User: My target is a tetratricopeptide repeat protein from Acetobacteraceae, possibly just one domain: MNYQLSPYHRHFLFPTWIRRIRARKIIRLANQARDARQWSLATENFHEALKQVPHRYDLWVQYGHALKESGLIIDAELSYRIALHGNPECADTYLQLGHVLKLQNRLAEAKAAYQEASRLDPNLSKNI
My starting minibinder has 89 residues: MSRAERRRRAIEELLAELLRLAQKYASRFGRAVDRAGGGDDRARRRALRRERRRFRRAVRRRERELGLDDFPNTKDVADLVFDIAVQPA

Predicted starting complex, target first:
Amino acid sequence: MNYQLSPYHRHFLFPTWIRRIRARKIIRLANQARDARQWSLATENFHEALKQVPHRYDLWVQYGHALKESGLIIDAELSYRIALHGNPECADTYLQLGHVLKLQNRLAEAKAAYQEASRLDPNLSKNI
Amino acid sequence: MSRAERRRRAIEELLAELLRLAQKYASRFGRAVDRAGGGDDRARRRALRRERRRFRRAVRRRERELGLDDFPNTKDVADLVFDIAVQPA
Repeated sequence: MNYQLSPYHRHFLFPTWIRRIRARKIIRLANQARDARQWSLATENFHEALKQVPHRYDLWVQYGHALKESGLIIDAELSYRIALHGNPECADTYLQLGHVLKLQNRLAEAKAAYQEASRLDPNLSKNI
Repeated sequence: MSRAERRRRAIEELLAELLRLAQKYASRFGRAVDRAGGGDDRARRRALRRERRRFRRAVRRRERELGLDDFPNTKDVADLVFDIAVQPA
């Protein structure tokens, strides 16, 4: 008898610790794809990891990176803003938000995001 | 107002709506599960599918109203935001 359920049923039945166990391999594969600059594969694996552990706001940042490198700039912006919803004082995430805003030619907003990144971590100013 | 500024405002509004809609339909899902007694997996699955579908429809409506219907992968991000609202932390 197969006691494992469909992916949707897993959302209903599995406690948080089981979902974290299931996510560990997926996160490793996502990180390996990212490190190898296989951005489409990284995007797929970060998406699958976030289906298991959507409150991992650090993974929303990594998902944003993979989306940005895949050319999905608006999706990347949304992913970074979700990460900031969960971790609103993360300087690196504001830096990345500035980058995707600049790619969209939203220069005043990019400047504001960079200023917030510098306010939260002054050492980041040399990367702007 | 410039075209770029209108797009900026639309994206900010979409994000705020996305979070609000996810919470709205997650609350409806929770109440449906409570009415079913909590242990009925079929009722839970039906409620989740129903409320996710309603959430997706509401998001698509707001995207159209905001002029953002050219975001081909926004559905994937939106579904993950719904998962934030319905899954335990």
Where do they meet?

Model: The binder's third helix lies against target His47, Pro54 and Trp60, with its tail reaching target Arg19 and His55. Its first helix meets target Ile74, Leu78, His85 and Glu109, and its second touches target Phe12. All structures and binding outcomes here are computed, not measured.

User: Will the target be bound less tightly after the binder replacements p.Arg8Lys/p.Asp41Glu/p.Phe71Leu?

Model: No, about equally tightly by prediction, so the parent sequence stays. Lys8 still touches target Arg106 and Glu109 but lacks arginine's salt bridge. The longer Glu41 reaches target Leu13, and Leu71 takes over phenylalanine's contact with target Ile74.

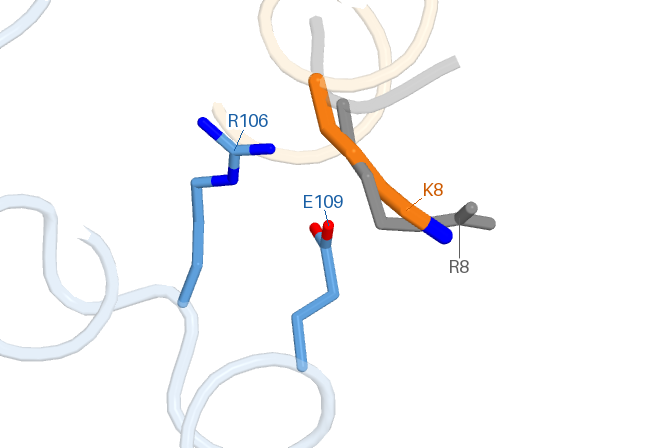
p.Arg8Lys beside target Arg106 and Glu109, with the old side chain gray, the new orange and target residues blue. The close-ups each come from a single predicted structure, whose polar contacts are dashed; some don't hold up in repeat predictions, and the text doesn't count them.

User: What's p.Arg56Pro/p.Leu80Ile likely to do to binding?

Model: Likely diminish it greatly, with no reliable placement on the target. Binder Leu80 normally nestles among target His47, Leu50, Lys51, Trp60 and Tyr63, where isoleucine may fit poorly. Binder Arg56 has no lasting contact, but proline could break its helix.

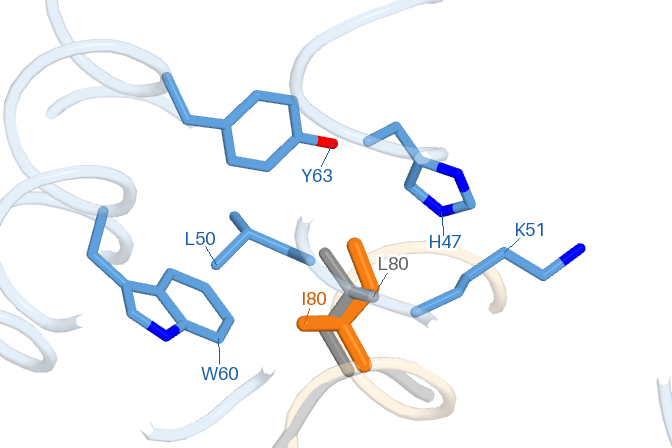
p.Leu80Ile overlaid on the parent's pose, near target His47, Leu50 and Trp60.

User: Is binding preserved in the p.Arg44Gln/p.Ala89Tyr mutant?

Model: Yes, essentially preserved in the prediction. Gln44 keeps the contact with target Phe12 and hydrogen-bonds to target His11's backbone. Tyr89 adds contacts with target Leu5 and Thr16, while binder Gln87 loses its backbone bond to target His55. Neither replacement is kept.

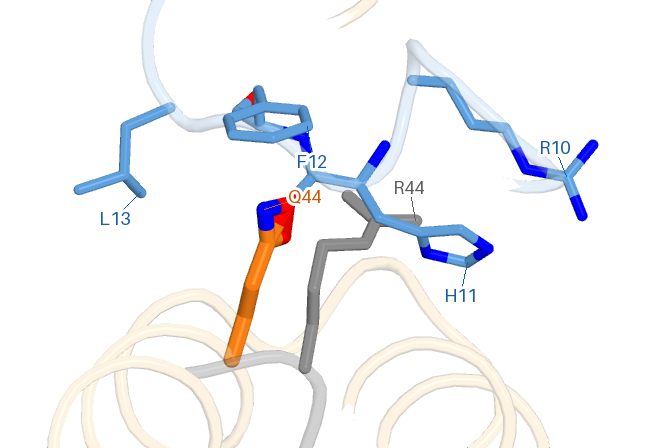
p.Arg44Gln near target His11 and Phe12.

User: Is binding diminished in the p.Arg44Met/p.Pro88Gln mutant?

Model: Yes, predicted binding is sharply diminished, and the placement is uncertain. In the parent sequence, Arg44 touches target Phe12, and Pro88 rests on target Arg19 with a backbone hydrogen bond. Losing proline's rigidity may loosen the tail, though neither replacement is isolated.

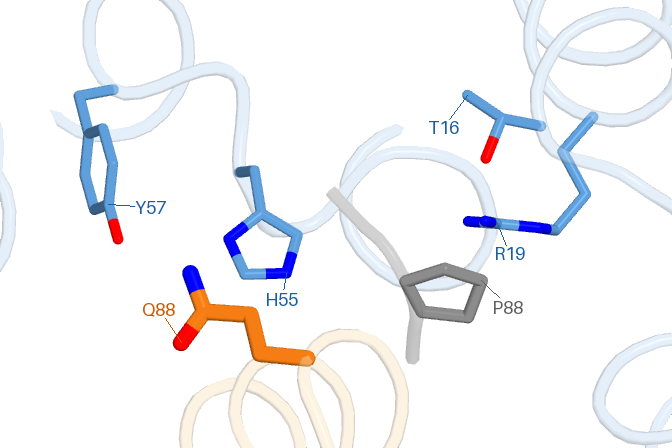
p.Pro88Gln overlaid on the parent's pose, near target Arg19 and His55.

User: Does p.Ile84Ser/p.Gln87Tyr impair binding?

Model: Yes, modelled binding is severely impaired, leaving no trustworthy pose. Small, polar serine probably cannot reproduce binder Ile84's packing against target Pro54, His55 and Trp60. Tyrosine could also disturb binder Gln87's hydrogen bonds to target Arg19 and Lys51.

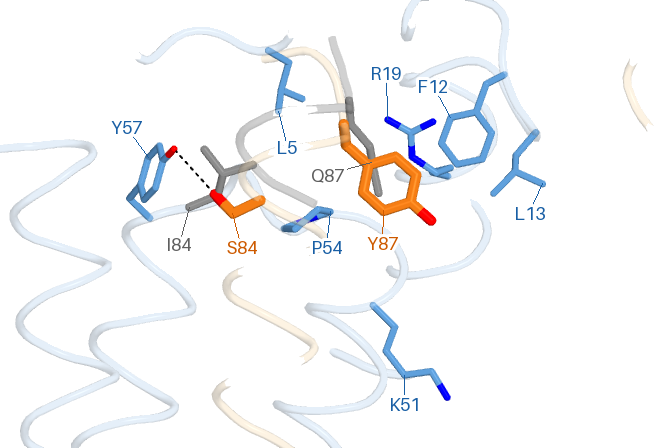
p.Ile84Ser/p.Gln87Tyr near target Arg19, Pro54 and Tyr57.

User: Suppose p.Leu48Tyr/p.Gln87Phe is introduced. What happens to binding?

Model: Little change is expected, and the parent sequence stands. Tyr48 loses leucine's contact with target Phe12, which Phe87 now touches. Phe87 retains the backbone bond to target His55, suggesting glutamine's side-chain bonds are dispensable.

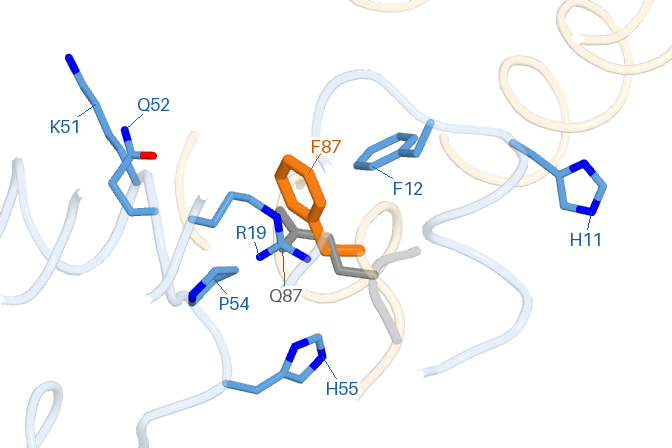
p.Gln87Phe near target Phe12, Arg19 and His55.

User: Will the target be bound less tightly after p.Arg52Leu/p.Asn73Gln/p.Asp83Thr?

Model: Yes, far less tightly by prediction, without a dependable pose. In the parent sequence, Arg52 has no stable contact, Asn73 grazes target Leu72 and Asp75, and Asp83 leans on target Pro54. These modest contacts don't explain the drop.

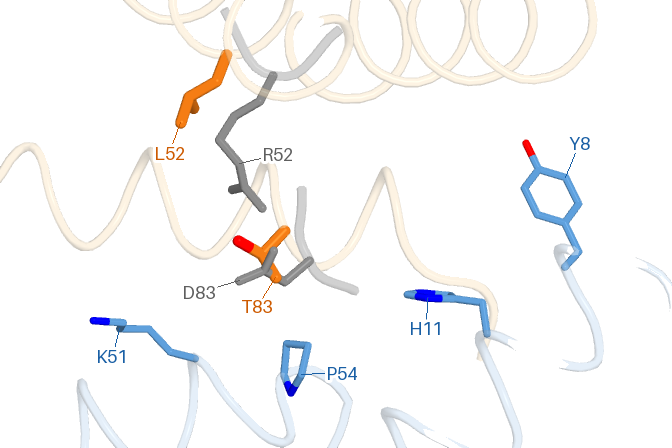
p.Arg52Leu/p.Asp83Thr with target Tyr8, His11, Lys51 and Pro54.

User: What's p.Arg8Glu/p.Ile84Thr likely to do to binding?

Model: Likely diminish it greatly, with no convincing complex. Glu8 could repel target Glu109, arginine's salt-bridge partner, while threonine offers less nonpolar surface to target Pro54 and Trp60. Either or both may be responsible.

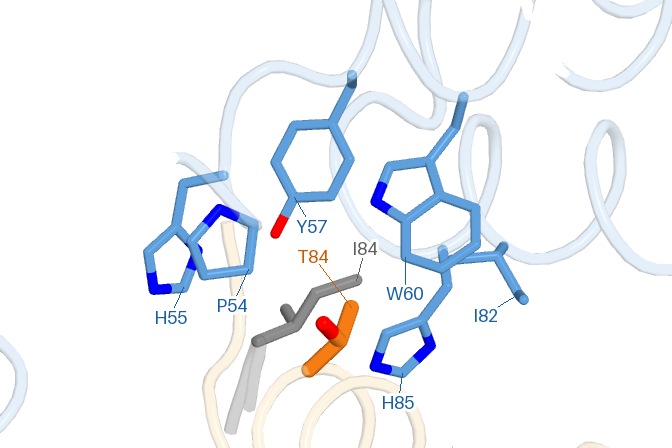
p.Ile84Thr near target Pro54, His55 and Trp60.

User: Is binding preserved in the p.Val33Ala/p.Val77Ile/p.Gln87Thr mutant?

Model: Preserved and improved, as computed, so this becomes the parent sequence. Ile77, in the third helix, presses against target Asp75 and Leu78, which valine only brushes, so its extra carbon may fill a gap. Thr87 gives up glutamine's side-chain bonds but touches target Phe12 and Pro54 and keeps the backbone bond to target His55. Binder position 33 has no persistent contact either way. Their separate contributions are unknown.

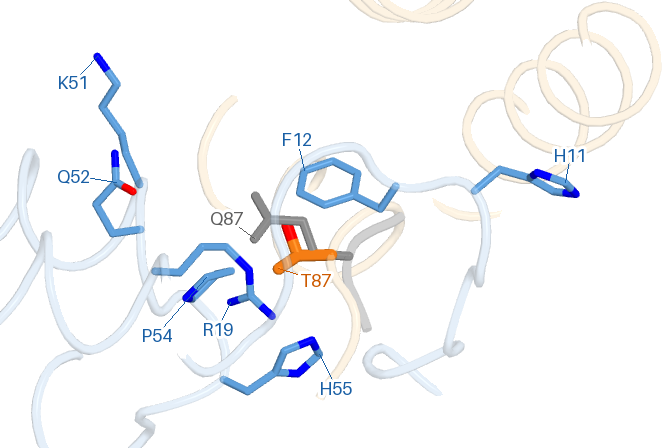
p.Gln87Thr near target Phe12, Pro54 and His55.

User: Is binding diminished in the p.Arg7Met/p.Arg8Lys mutant?

Model: No, predicted binding is enhanced, and both replacements join the parent sequence. Met7 lies against target Arg106, which may repel the original arginine. Lys8 touches target Glu109 without the salt bridge, and binder Glu12 no longer sits near that like charge. Since the earlier Lys8 mutant is neutral, Met7 may matter more, but it isn't isolated.

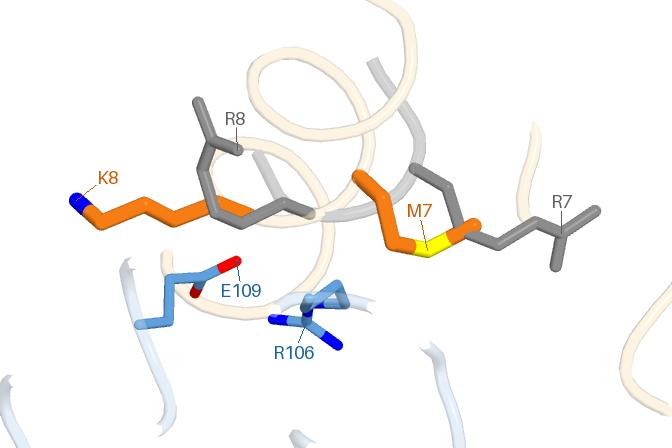
p.Arg7Met/p.Arg8Lys near target Arg106 and Glu109.

User: Does p.Leu15Phe/p.Phe71Tyr/p.Ala89Arg impair binding?

Model: No, modelled binding is left about the same, and nothing carries forward. Phe15 adds target Leu78 to leucine's contacts with target Arg81 and Ile82, while Tyr71 and Arg89 keep their predecessors' partners. Binder Glu12 again approaches target Glu109, perhaps offsetting any gain.

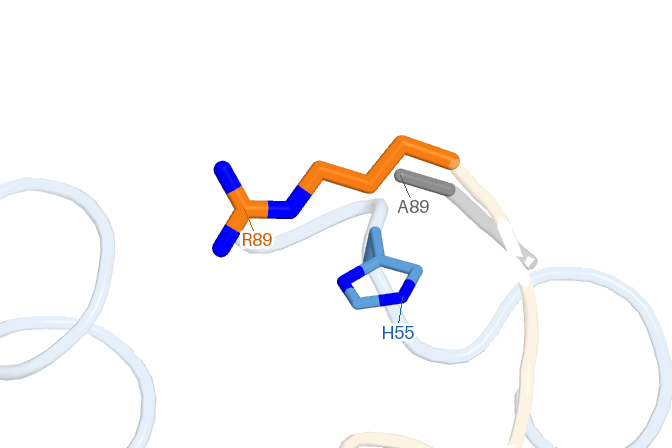
p.Ala89Arg beside target His55.

User: Suppose p.Phe29Tyr/p.Asp83Leu is introduced. What happens to binding?

Model: Little change is predicted, so the parent sequence remains. Tyr29 loses a faint contact with target Phe12. Leu83 stays on target Pro54 and adds target Lys51, suggesting aspartate's charge is unnecessary there.

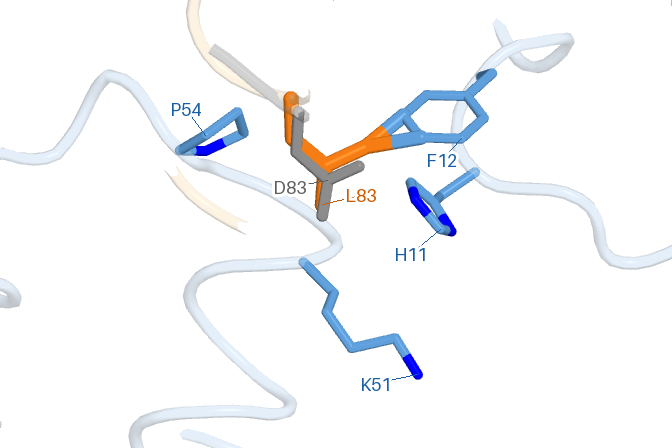
p.Asp83Leu near target Lys51 and Pro54.

User: Will the target be bound less tightly after p.Gln23Ala/p.Ser27Ala/p.Arg44Val?

Model: No, about equally tightly as modelled, although the pose shifts. The alanines newly skim target Met1 and Tyr3. Val44 trades arginine's hydrogen bond to target His11 for packing against target His9 and Phe12. None is retained.

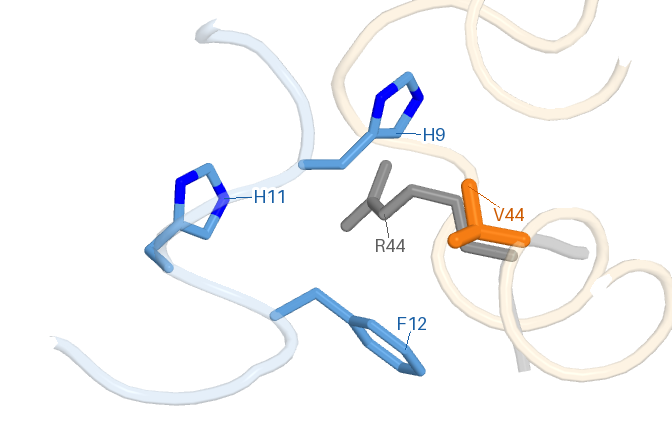
p.Arg44Val near target His9, His11 and Phe12.

User: What's p.Ala26Tyr/p.Leu80Ile likely to do to binding?

Model: It is expected to diminish it greatly. Tyr26 gains a contact with target Tyr8, but Ile80 loses target Lys51 and Tyr63, and binder Glu12 nears target Glu109. Both Ile80 mutants fare badly, suggesting this pocket prefers leucine's shape, though each carries another replacement.

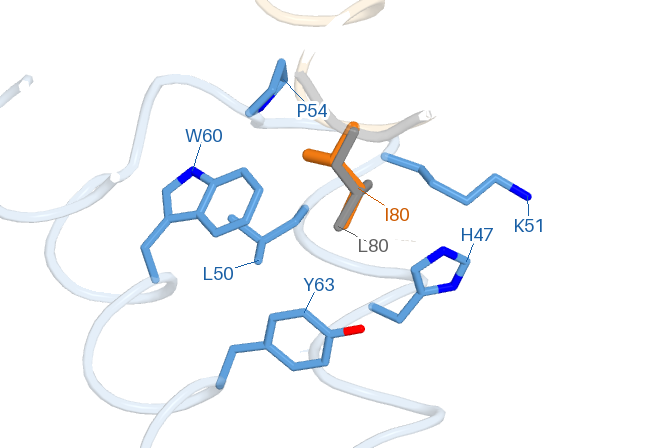
p.Leu80Ile with target His47, Lys51, Trp60 and Tyr63.

User: Is binding preserved in the p.Ile11Val/p.Arg44Ile mutant?

Model: Yes, predicted binding is essentially preserved, and the parent sequence is unchanged. The shorter Val11 only grazes target Glu77, where isoleucine packs. Ile44 exchanges the bond to target His11 for contact with target Tyr8, again suggesting a tolerant position.

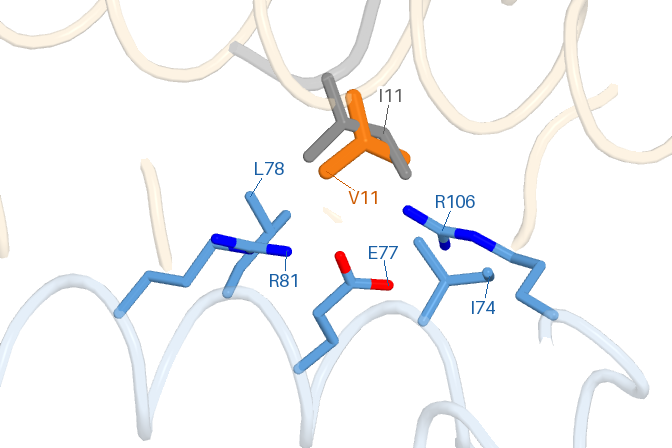
p.Ile11Val near target Ile74, Glu77 and Leu78.

User: Is binding diminished in the p.Leu19His/p.Asn73Lys mutant?

Model: No, computed binding is enhanced, and both replacements are kept. His19 rests on target His85, as leucine does. Where asparagine touches target Leu72, Lys73 also forms a salt bridge with target Glu44, meets target Leu67 and bonds through its backbone to target Asp75. Lysine's length and charge plausibly help, although His19 may contribute.

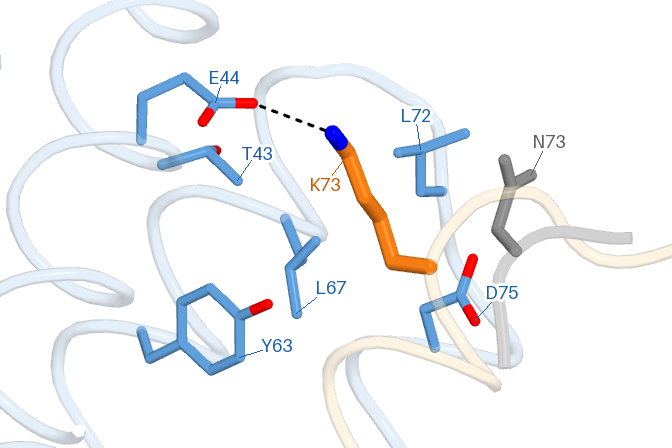
p.Asn73Lys near target Glu44, Leu67, Leu72 and Asp75.

User: Which design is best overall?

Model: The one carrying p.Arg7Met/p.Arg8Lys/p.Leu19His/p.Val33Ala/p.Asn73Lys/p.Val77Ile/p.Gln87Thr, predicted to bind far better than the start, with a confidently modelled interface.
Its sequence is: MSRAERMKRAIEELLAELHRLAQKYASRFGRAADRAGGGDDRARRRALRRERRRFRRAVRRRERELGLDDFPKTKDIADLVFDIAVTPA

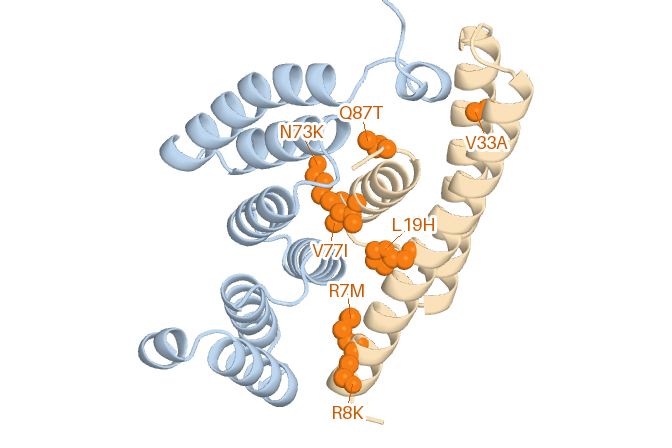
The final complex, with the target pale blue, the binder pale orange and side chains that differ from the start as orange spheres.

User: What does this target want from a binder?

Model: The predictions favor a closely fitting nonpolar face on the third helix: Leu80 against target His47, Leu50 and Trp60, Ile84 against target Pro54 and Trp60, and Ile77 against target Leu78. Binder Leu15 extends that surface from the first helix.

Around it, they favor a long positive side chain at binder position 73 for target Glu44, an uncharged, flexible one at 7 for target Arg106, and threonine at 87 with its backbone bond to target His55. These preferences are inferred from combined replacements. Binder positions 44, 71 and 89 accept several side chains.

They argue against isoleucine at binder position 80 and small polar residues at 84. More tentatively, they disfavor losing binder Pro88, putting proline in the second helix, or placing negative charge opposite target Glu109.